A phenylalanine on one helix of the target lies beside a strand whose backbone is open to hydrogen bonding, so a binder meets a greasy patch and a polar edge side by side. The target is coenzyme PQQ synthesis protein D (PqqD) from Bacillota, and the binder is a nanobody. Nothing here has been made or assayed: the structures and the effects on binding all come from computation.

Target sequence: MKIKEGYLVREIADCYIVVPVGERVIEFKGIMTLNDTGNFIWRCLTEDISYNQLLTSILDEYEIDEVTAKADLDDFIQSARESGVLEE

Starting nanobody: QVQLQESGGGLVQAGGSLRLSCAASGRTSSIAIMGWFRQAPGTEREFVAAIVRANGETYYADSVKGRFTISIDKAKNTVYLQMNSLKPEDTAVYYCAALVLEGLLSQFSYWGQGTQVTVSS

Here is the predicted structure of the unmutated complex.
Amino acid sequence: MKIKEGYLVREIADCYIVVPVGERVIEFKGIMTLNDTGNFIWRCLTEDISYNQLLTSILDEYEIDEVTAKADLDDFIQSARESGVLEE
Amino acid sequence: QVQLQESGGGLVQAGGSLRLSCAASGRTSSIAIMGWFRQAPGTEREFVAAIVRANGETYYADSVKGRFTISIDKAKNTVYLQMNSLKPEDTAVYYCAALVLEGLLSQFSYWGQGTQVTVSS
């Protein structure tokens, strides 16, 4: 799975703003925000990565338990599907 | 929770101006972006303008650039849409929207009831 091309991430104040670019600009429906953890997951998804590899990367980066990491990852993936930004 | 209330819609002749207001209440400190969308009969809701609360950065649909201006009064938690040089094609229900910082990935999730703008030729 990976993030579709055509998005720019800008760091503004205490969050990251995802802005559609190129052919996606027309719809601005895809404007979104990421928190720090969301930005980390987004960066991992700039290249194709499996669920288990991504979960391992989260557990290596953060001091959180596996149950919490799975919940966060599942929430991110669901939101990314609903937003239409995810290629699987 | 966030509640949004629009005002300022109405009937105006082509070439005229209107200013829409949207007051936010509730957990307004969590709002990252406020914006305006519109929907004409038989069409999908389309993006009009957005403003980033933290730094005032603005985004506009191409169809309204140079005619519409979004602004914010942080103290009142109120966003404005100044609409100049109105065209009949601008006729729609205008919705205020808020993007709240919640979780890892957030979209516009709070919506006002809408205010009608009608531009007569």
């Amino acid at each position: 799975m990976k993030i579709k091309e055509g998005y720019l991430v800008r760091e503004i104040a205490d969050c990251y703003i995802v802005v559609p670019v190129g052919e996606r600009v027309i719809e601005f429906k895809g404007i979104m925000t990421l928190n720090d953890t969301g930005n980390f997951i987004w960066r991992c998804l700039t290249e194709d990565i499996s669920y288990n590899q991504l979960l391992t990367s989260i557990l290596d980066e953060y001091e959180i338990d596996e149950v919490t990491a799975k919940a966060d990852l599942d929430d991110f993936i669901q939101s990314a599907r609903e937003s239409g930004v995810l290629e699987e | 929770q966030v509640q949004l209330q629009e005002s300022g819609g109405g009937l105006v002749q082509a070439g005229g101006s209107l200013r829409l207001s949207c007051a936010a209440s509730g957990r307004t400190s969590s709002i990252a972006i406020m914006g305006w969308f519109r929907q004409a009969p038989g069409t999908e809701r389309e993006f009009v303008a957005a403003i980033v609360r933290a730094n005032g950065e603005t985004y506009y649909a191409d169809s309204v650039k140079g005619r519409f201006t979004i602004s914010i009064d942080k103290a009142k938690n109120t966003v404005y849409l100044q609409m100049n040089s109105l065209k009949p094609e601008d006729t729609a229900v205008y919705y205020c929207a808020a993007l709240v910082l919640e979780g890892l990935l957030s979209q516009f999730s709070y919506w006002g009831q809408g205010t009608q703008v009608t531009v007569s030729s």

Residues are numbered sequentially along each chain, not by an antibody scheme. The phenylalanine is target Phe76, and the nanobody's CDR3 loop covers it while running along the target strand from Met32 to Leu34. CDR1 and CDR2 face an adjoining surface that includes target Arg10, Ile12 and Ile17. Each step alters the running best, initially the starting design, and is compared with it. Changes always refer to nanobody residues.

## Step 1: Leu99Ile and Leu104Pro

Both positions are in CDR3. Leu99 rests on target Met32 and Thr33, while Leu104 forms a backbone hydrogen bond with target Asn35 and touches Thr37, Gly38, Asp72 and Phe76. The pair comes out ahead in the prediction and becomes the running best.

Ile99 adds target Ile31. Pro104 keeps the Asn35 bond and lies against target Asp72, Asp75 and Phe76. Proline restricts the backbone and may hold the loop in its bound shape, though either change could account for the gain.

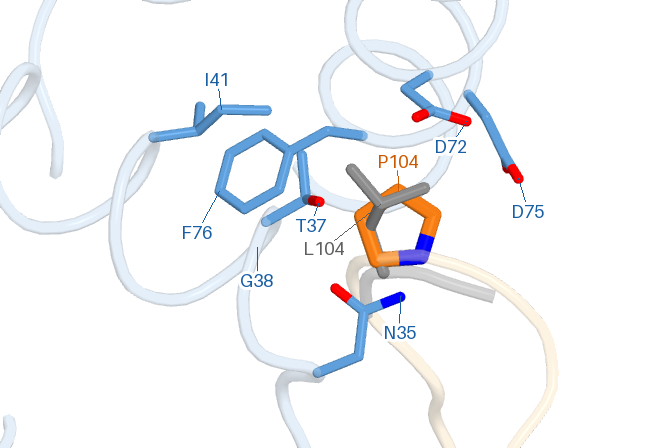
Leu104Pro near target Asn35, Asp75 and Phe76, with the old side chain gray, the new one orange and target residues blue. The close-ups each come from a single predicted structure, whose polar contacts are dashed; the discussion ignores those that don't recur across predictions.

## Step 2: Ile99Val and Phe108Trp

Ile99 spans target Ile31, Met32 and Thr33, and Phe108, also in CDR3, only grazes Ile31. This variant scores below the running best and is set aside.

Val99, a carbon shorter, retains only Thr33, and Trp108 merely brushes target Phe28, Lys29 and Ile31. Lost hydrophobic contact at 99 is a plausible cost, but the larger ring may contribute.

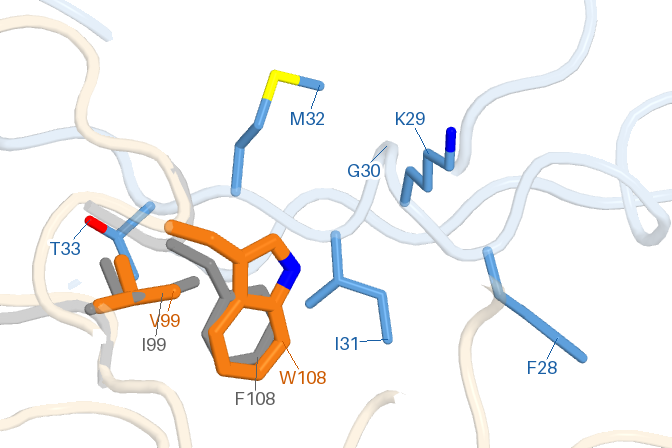
Ile99Val and Phe108Trp beside target Phe28, Ile31, Met32 and Thr33.

## Step 3: Leu105Ile and Phe108Tyr

Leu105 in CDR3 nestles among target Met32, Leu34, Phe76, Ser79 and Ala80, with a backbone hydrogen bond to Ser79. Phe108 skims target Ile31. Together the changes are predicted to be very damaging, and neither is kept.

Ile105 holds only Leu34 and Phe76, and Tyr108 meets target Gly30. Isoleucine branches closer to the backbone than leucine, which may keep it from settling into the pocket.

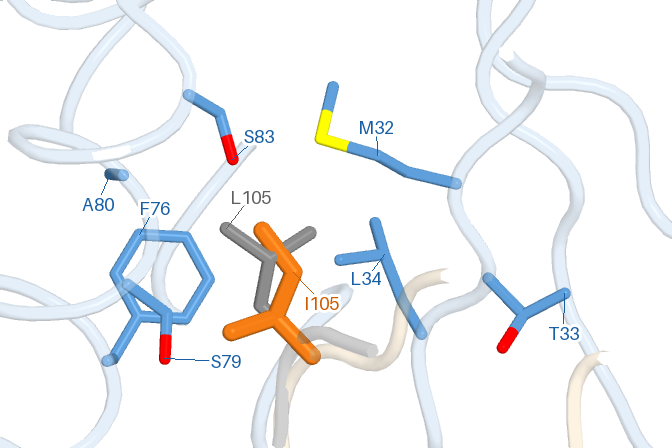
Leu105Ile among target Met32, Leu34, Phe76 and Ser79.

## Step 4: Val52Tyr and Gly103Ala

Val52 in CDR2 touches target Ile12, and Gly103 in CDR3 makes a backbone hydrogen bond to target Asn35. The variant comes out far behind in the prediction and is dropped.

Tyr52 reaches both Ile12 and Ile17 on the target, and Ala103 keeps the bond, although Pro104 loses target Asp75. These contacts explain little. The ring may be too bulky, or the loop may need a backbone shape that glycine adopts more easily.

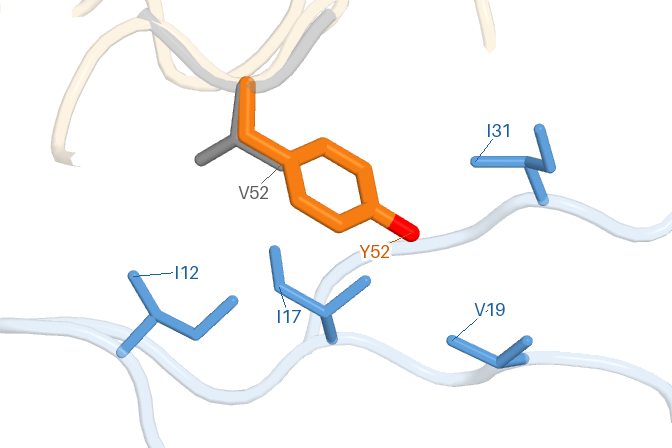
Val52Tyr next to target Ile12 and Ile17.

## Step 5: Glu57Asp and Leu105Ile

Glu57 in CDR2 forms a salt bridge with target Arg10, and Leu105 occupies the pocket beside target Phe76. The result scores below the running best, which stands.

Asp57 preserves the salt bridge, whereas Ile105 again gives up target Ser79 and Ala80. That repeated loss casts suspicion on the isoleucine, without clearing the shorter acid.

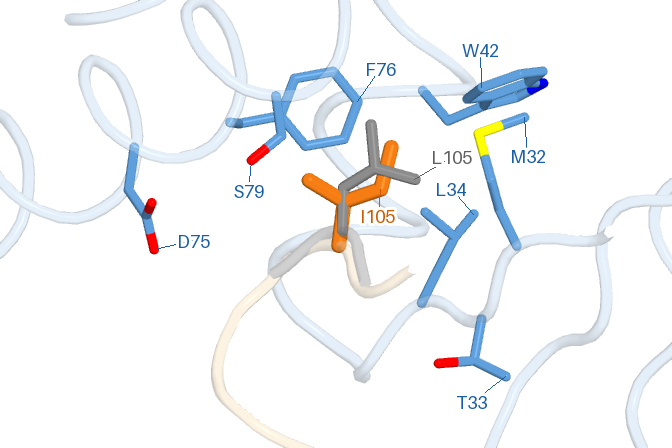
Leu105Ile with target Met32, Leu34, Phe76 and Ser79.

## Step 6: Ser106Asn and Gln107Arg

In CDR3, Ser106 pairs backbone to backbone with target Thr33, and Gln107 leans on target Ser83. The changes are predicted to be tolerated, bringing no clear gain, and are not carried forward.

Asn106 adds a hydrogen bond to Thr33, and Arg107 forms a salt bridge with target Glu82. Meanwhile Gly103 loses its bond to target Asn35, and Val52 leaves target Ile12. The gains and losses may simply cancel.

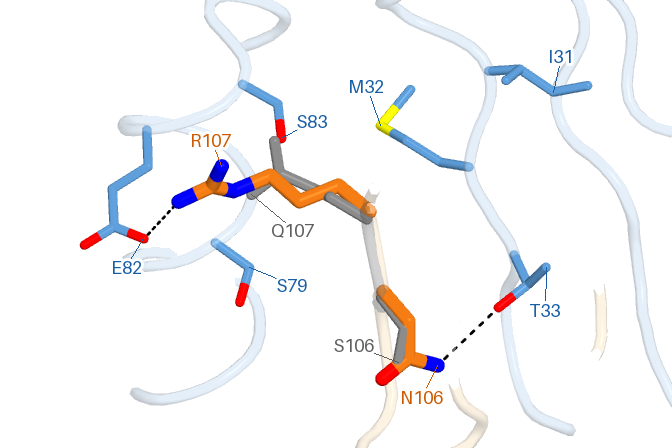
Ser106Asn and Gln107Arg near target Thr33, Glu82 and Ser83.

## Step 7: Leu105Val and Ser106Ala

Leu105 sits between target Leu34 and Phe76, and Ser106 bonds to the backbone of target Thr33. This design scores far below the running best and is discarded.

The model cannot place it reliably, so there are no new contacts to read. Alanine can still make backbone bonds, which leaves a pocket underfilled by valine as the likelier cause.

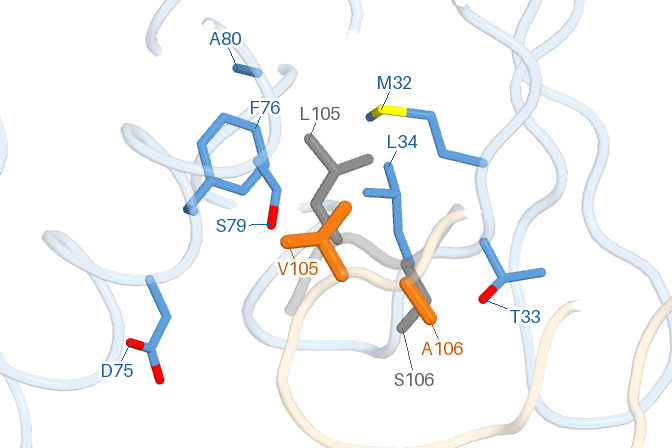
Leu105Val and Ser106Ala by target Thr33, Leu34 and Phe76.

## Step 8: Glu57Tyr

Glu57 pairs its negative charge with target Arg10. Replacing it is predicted to be severely damaging, so the glutamate stays.

Tyr57 touches target Ile12, but the salt bridge is gone. Because this change comes alone, it is good evidence that a neutral ring cannot stand in for the acid, probably because Arg10 loses its partner.

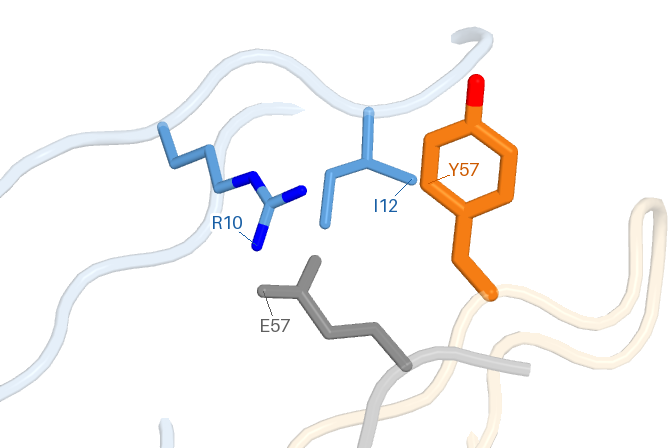
Glu57Tyr beside target Arg10 and Ile12.

## Step 9: Leu105Met and Phe108Tyr

Leu105 fills the hollow by target Phe76, while Phe108 lies at the fringe of target Ile31. The combination comes out well behind in the prediction and goes no further.

Met105 keeps leucine's neighbors and adds target Trp42, but the backbone bond to Ser79 disappears. Tyr108 again meets target Gly30. Methionine's flexibility may be costly, or the tyrosine shared with step 3 may be responsible.

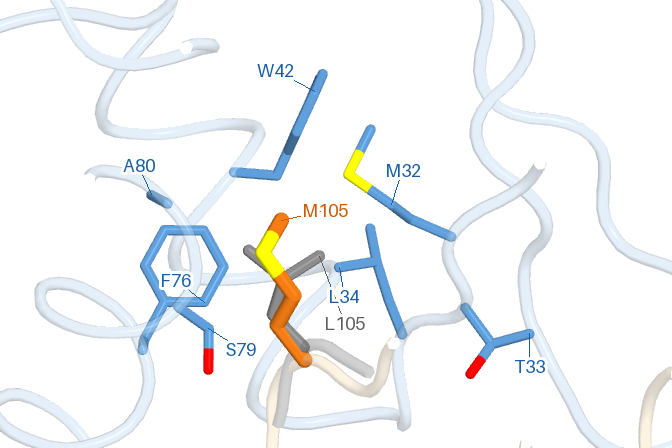
Leu105Met among target Leu34, Trp42, Phe76 and Ser79.

## Step 10: Leu105Ala and Ser106Trp

Leu105 contacts both the target's strand and its helix, and Ser106 pairs with target Thr33. These changes are predicted to be highly damaging and are not retained.

No trustworthy bound structure emerges. Alanine would leave the pocket largely empty, and tryptophan could crowd the strand pairing, so either might be enough.

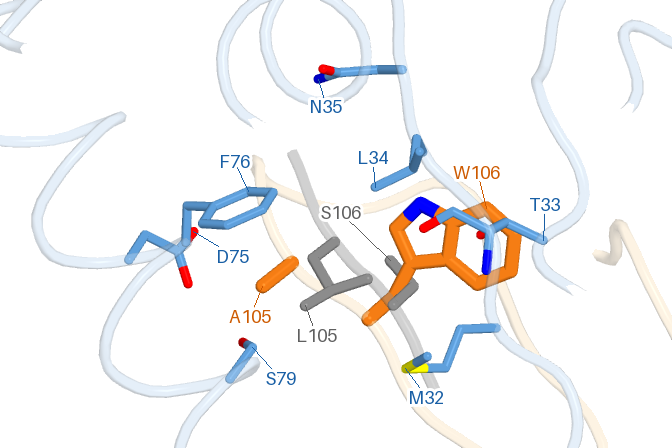
Leu105Ala and Ser106Trp, laid onto the earlier design's pose, near target Thr33, Leu34 and Phe76.

## Step 11: Ser106Asn and Gln107Trp

Ser106 lies along target Thr33, with Gln107 against target Ser83. The variant scores far below the running best and is left behind.

Asn106 keeps only the backbone pairing, Trp107 touches target Met32 and Ser83, and Asn55 in CDR2 loses target Ile12. Since Asn106 is tolerated alongside arginine in step 6, the bulky tryptophan is the stronger suspect.

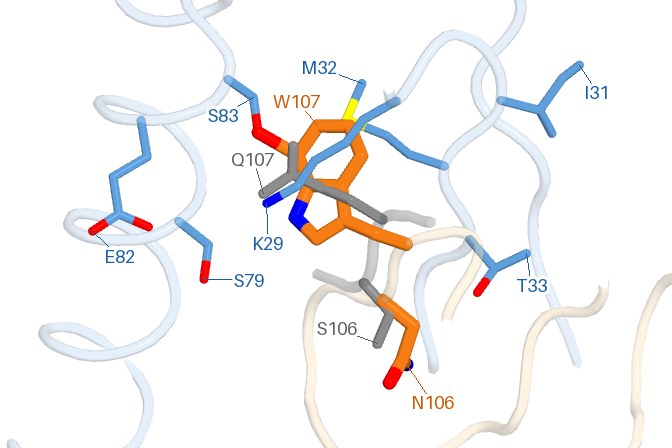
Ser106Asn and Gln107Trp near target Met32, Thr33 and Ser83.

## Step 12: Phe108His

Phe108 has only glancing contact with target Ile31. Histidine here comes out far behind in the prediction, and phenylalanine is retained.

The variant has no dependable placement on the target. So light a contact does not explain this, but Phe108 may support CDR3 from within the nanobody, a job that a smaller, more polar ring could do poorly.

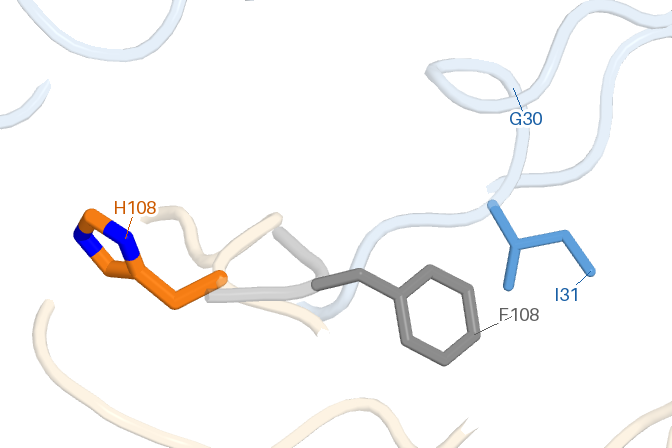
Phe108His beside target Gly30 and Ile31.

## Step 13: Ala32Ser and Phe108Ile

Ala32 in CDR1 just reaches target Thr33, as Phe108 does target Ile31. The pair is predicted to be strongly damaging and is dropped.

Again the model finds no convincing complex. Serine's share is unknown, but every replacement of Phe108 so far appears in a losing design, which fits a need for that ring's particular shape and hydrophobicity.

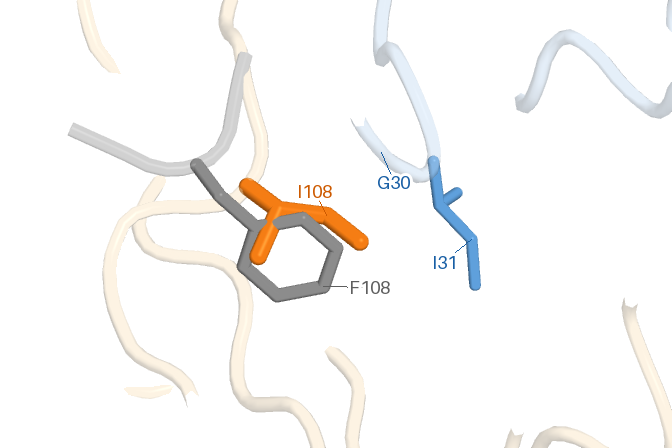
Phe108Ile next to target Gly30 and Ile31.

## Step 14: Asn55Trp and Tyr59Leu

In CDR2, Asn55 touches target Ile12, and Tyr59 covers target Val19 and Ile31. This design scores far below the running best, so neither change is adopted.

Trp55 extends to target Ala13 as well as Ile12, and Leu59 keeps tyrosine's partners. The contacts give no clear reason for the drop.

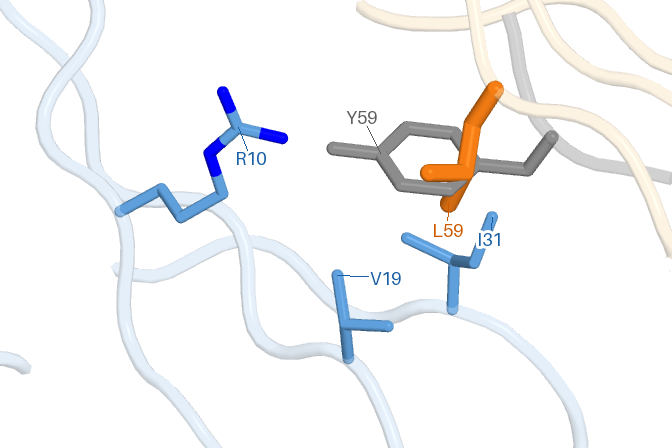
Tyr59Leu near target Arg10, Val19 and Ile31.

## Step 15: Tyr59Leu

Tyr59, lying over target Val19 and Ile31, now changes alone. Leucine comes out behind in the prediction and is not kept.

It touches the same residues, but may cover them less fully than a flat ring, and it has no hydroxyl to offer nearby target Arg10. The loss is milder than in step 14, suggesting that Trp55 carries a cost of its own.

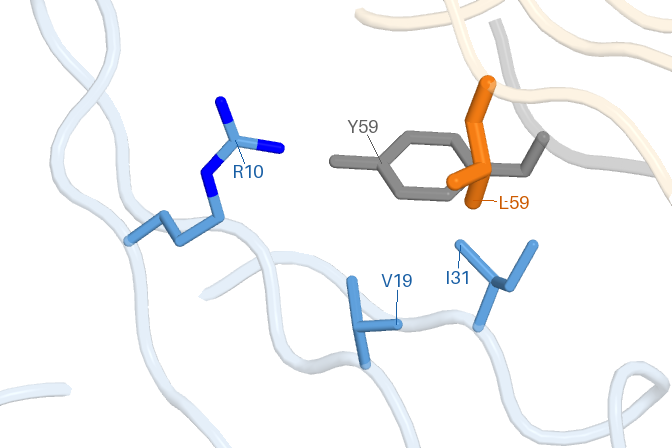
Tyr59Leu with target Arg10, Val19 and Ile31.

## Step 16: Ala32Arg

Ala32 makes only faint contact with target Thr33. Arginine is predicted to be advantageous, and this design becomes the running best.

Arg32 forms a salt bridge with target Asp14 and rests against Cys15. Its long side chain apparently brings a complementary charge to a loop that alanine cannot reach. With no accompanying change, the credit belongs to this position.

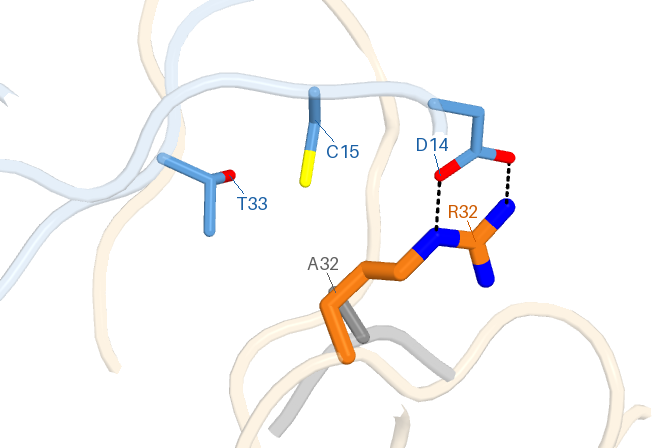
Ala32Arg near target Asp14, Cys15 and Thr33.

## Step 17: Ala50Pro and Gln107Asn

Ala50 in CDR2 grazes target Ile31, and Gln107 now hydrogen bonds to target Ser83. The variant scores about level with the running best, which stays in place.

Pro50 remains at the margin, and Asn107 preserves the bond. The shorter amide seems able to do the same job.

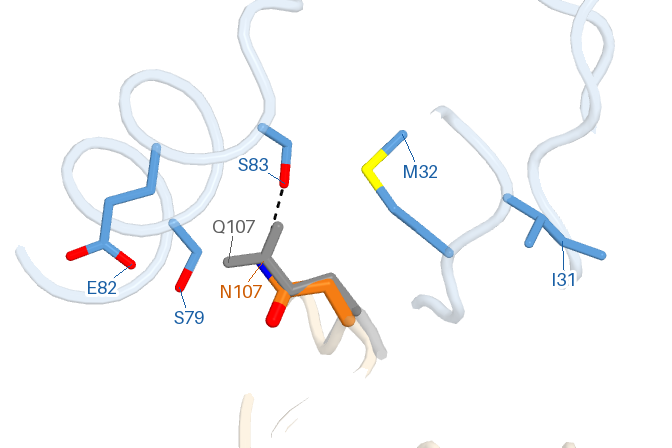
Gln107Asn beside target Glu82 and Ser83.

## Step 18: Val52Ile and Ser106Asn

Val52 touches target Ile12, and Ser106 pairs with the backbone of target Thr33. The variant scores above the running best and takes its place.

Ile52 bridges target Ile12 and Ile17, while Asn106 adds a hydrogen bond to Thr33, although Asn55 loses Ile12. Isoleucine may extend the hydrophobic contact without the bulk of the tyrosine in step 4. Asn106 also appears in level and losing designs, so the credit cannot be assigned to either change alone.

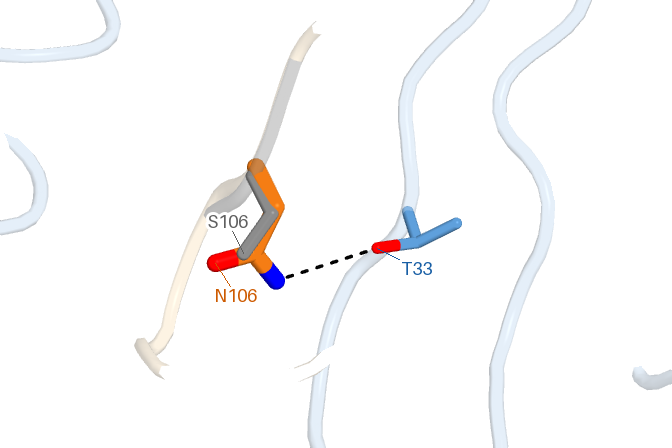
Ser106Asn next to target Thr33.

## The resulting design

The overall best comes from step 18 and carries Ala32Arg, Val52Ile, Leu99Ile, Leu104Pro and Ser106Asn. It scores far above the starting design, and its interface is modelled with confidence.

Final nanobody: QVQLQESGGGLVQAGGSLRLSCAASGRTSSIRIMGWFRQAPGTEREFVAAIIRANGETYYADSVKGRFTISIDKAKNTVYLQMNSLKPEDTAVYYCAAIVLEGPLNQFSYWGQGTQVTVSS

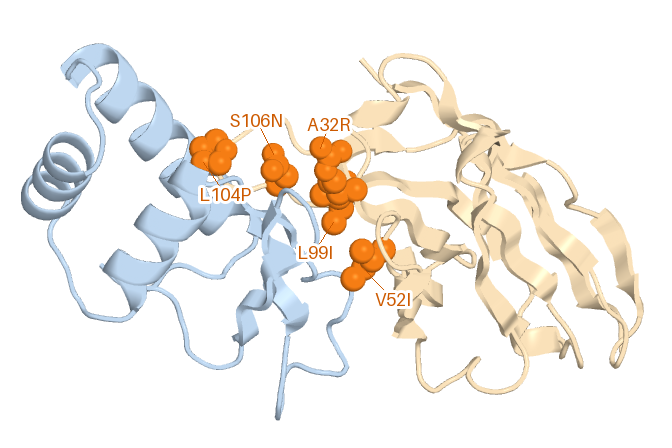
The whole final complex, with the target pale blue, the nanobody pale orange and side chains that differ from the start as orange spheres.

## What this target wants

The predictions favor a CDR3 that bonds to target Thr33 and Asn35 through its backbone and places Leu105 in the pocket beside target Phe76. Every design replacing that leucine falls behind, though each carries a second change. Around it, the favored loop has Ile99 over target Ile31, Gly103 and Pro104 at target Asn35, a compact polar residue at 106 and a polar one at 107. Phe108 is worth keeping despite its light contact.

Outside CDR3, the predictions favor complementary charges, with Arg32 facing target Asp14 and Glu57 facing target Arg10. They also favor a medium-sized aliphatic side chain at 52 for target Ile12 and Ile17, and tyrosine at 59 over target Val19 and Ile31.

They argue against removing the acid at 57, shrinking or reshaping the side chain at 105, and replacing Phe108. Large aromatics at 52, 55, 106 and 107 appear only in designs predicted to fare much worse, even where they touch more of the target.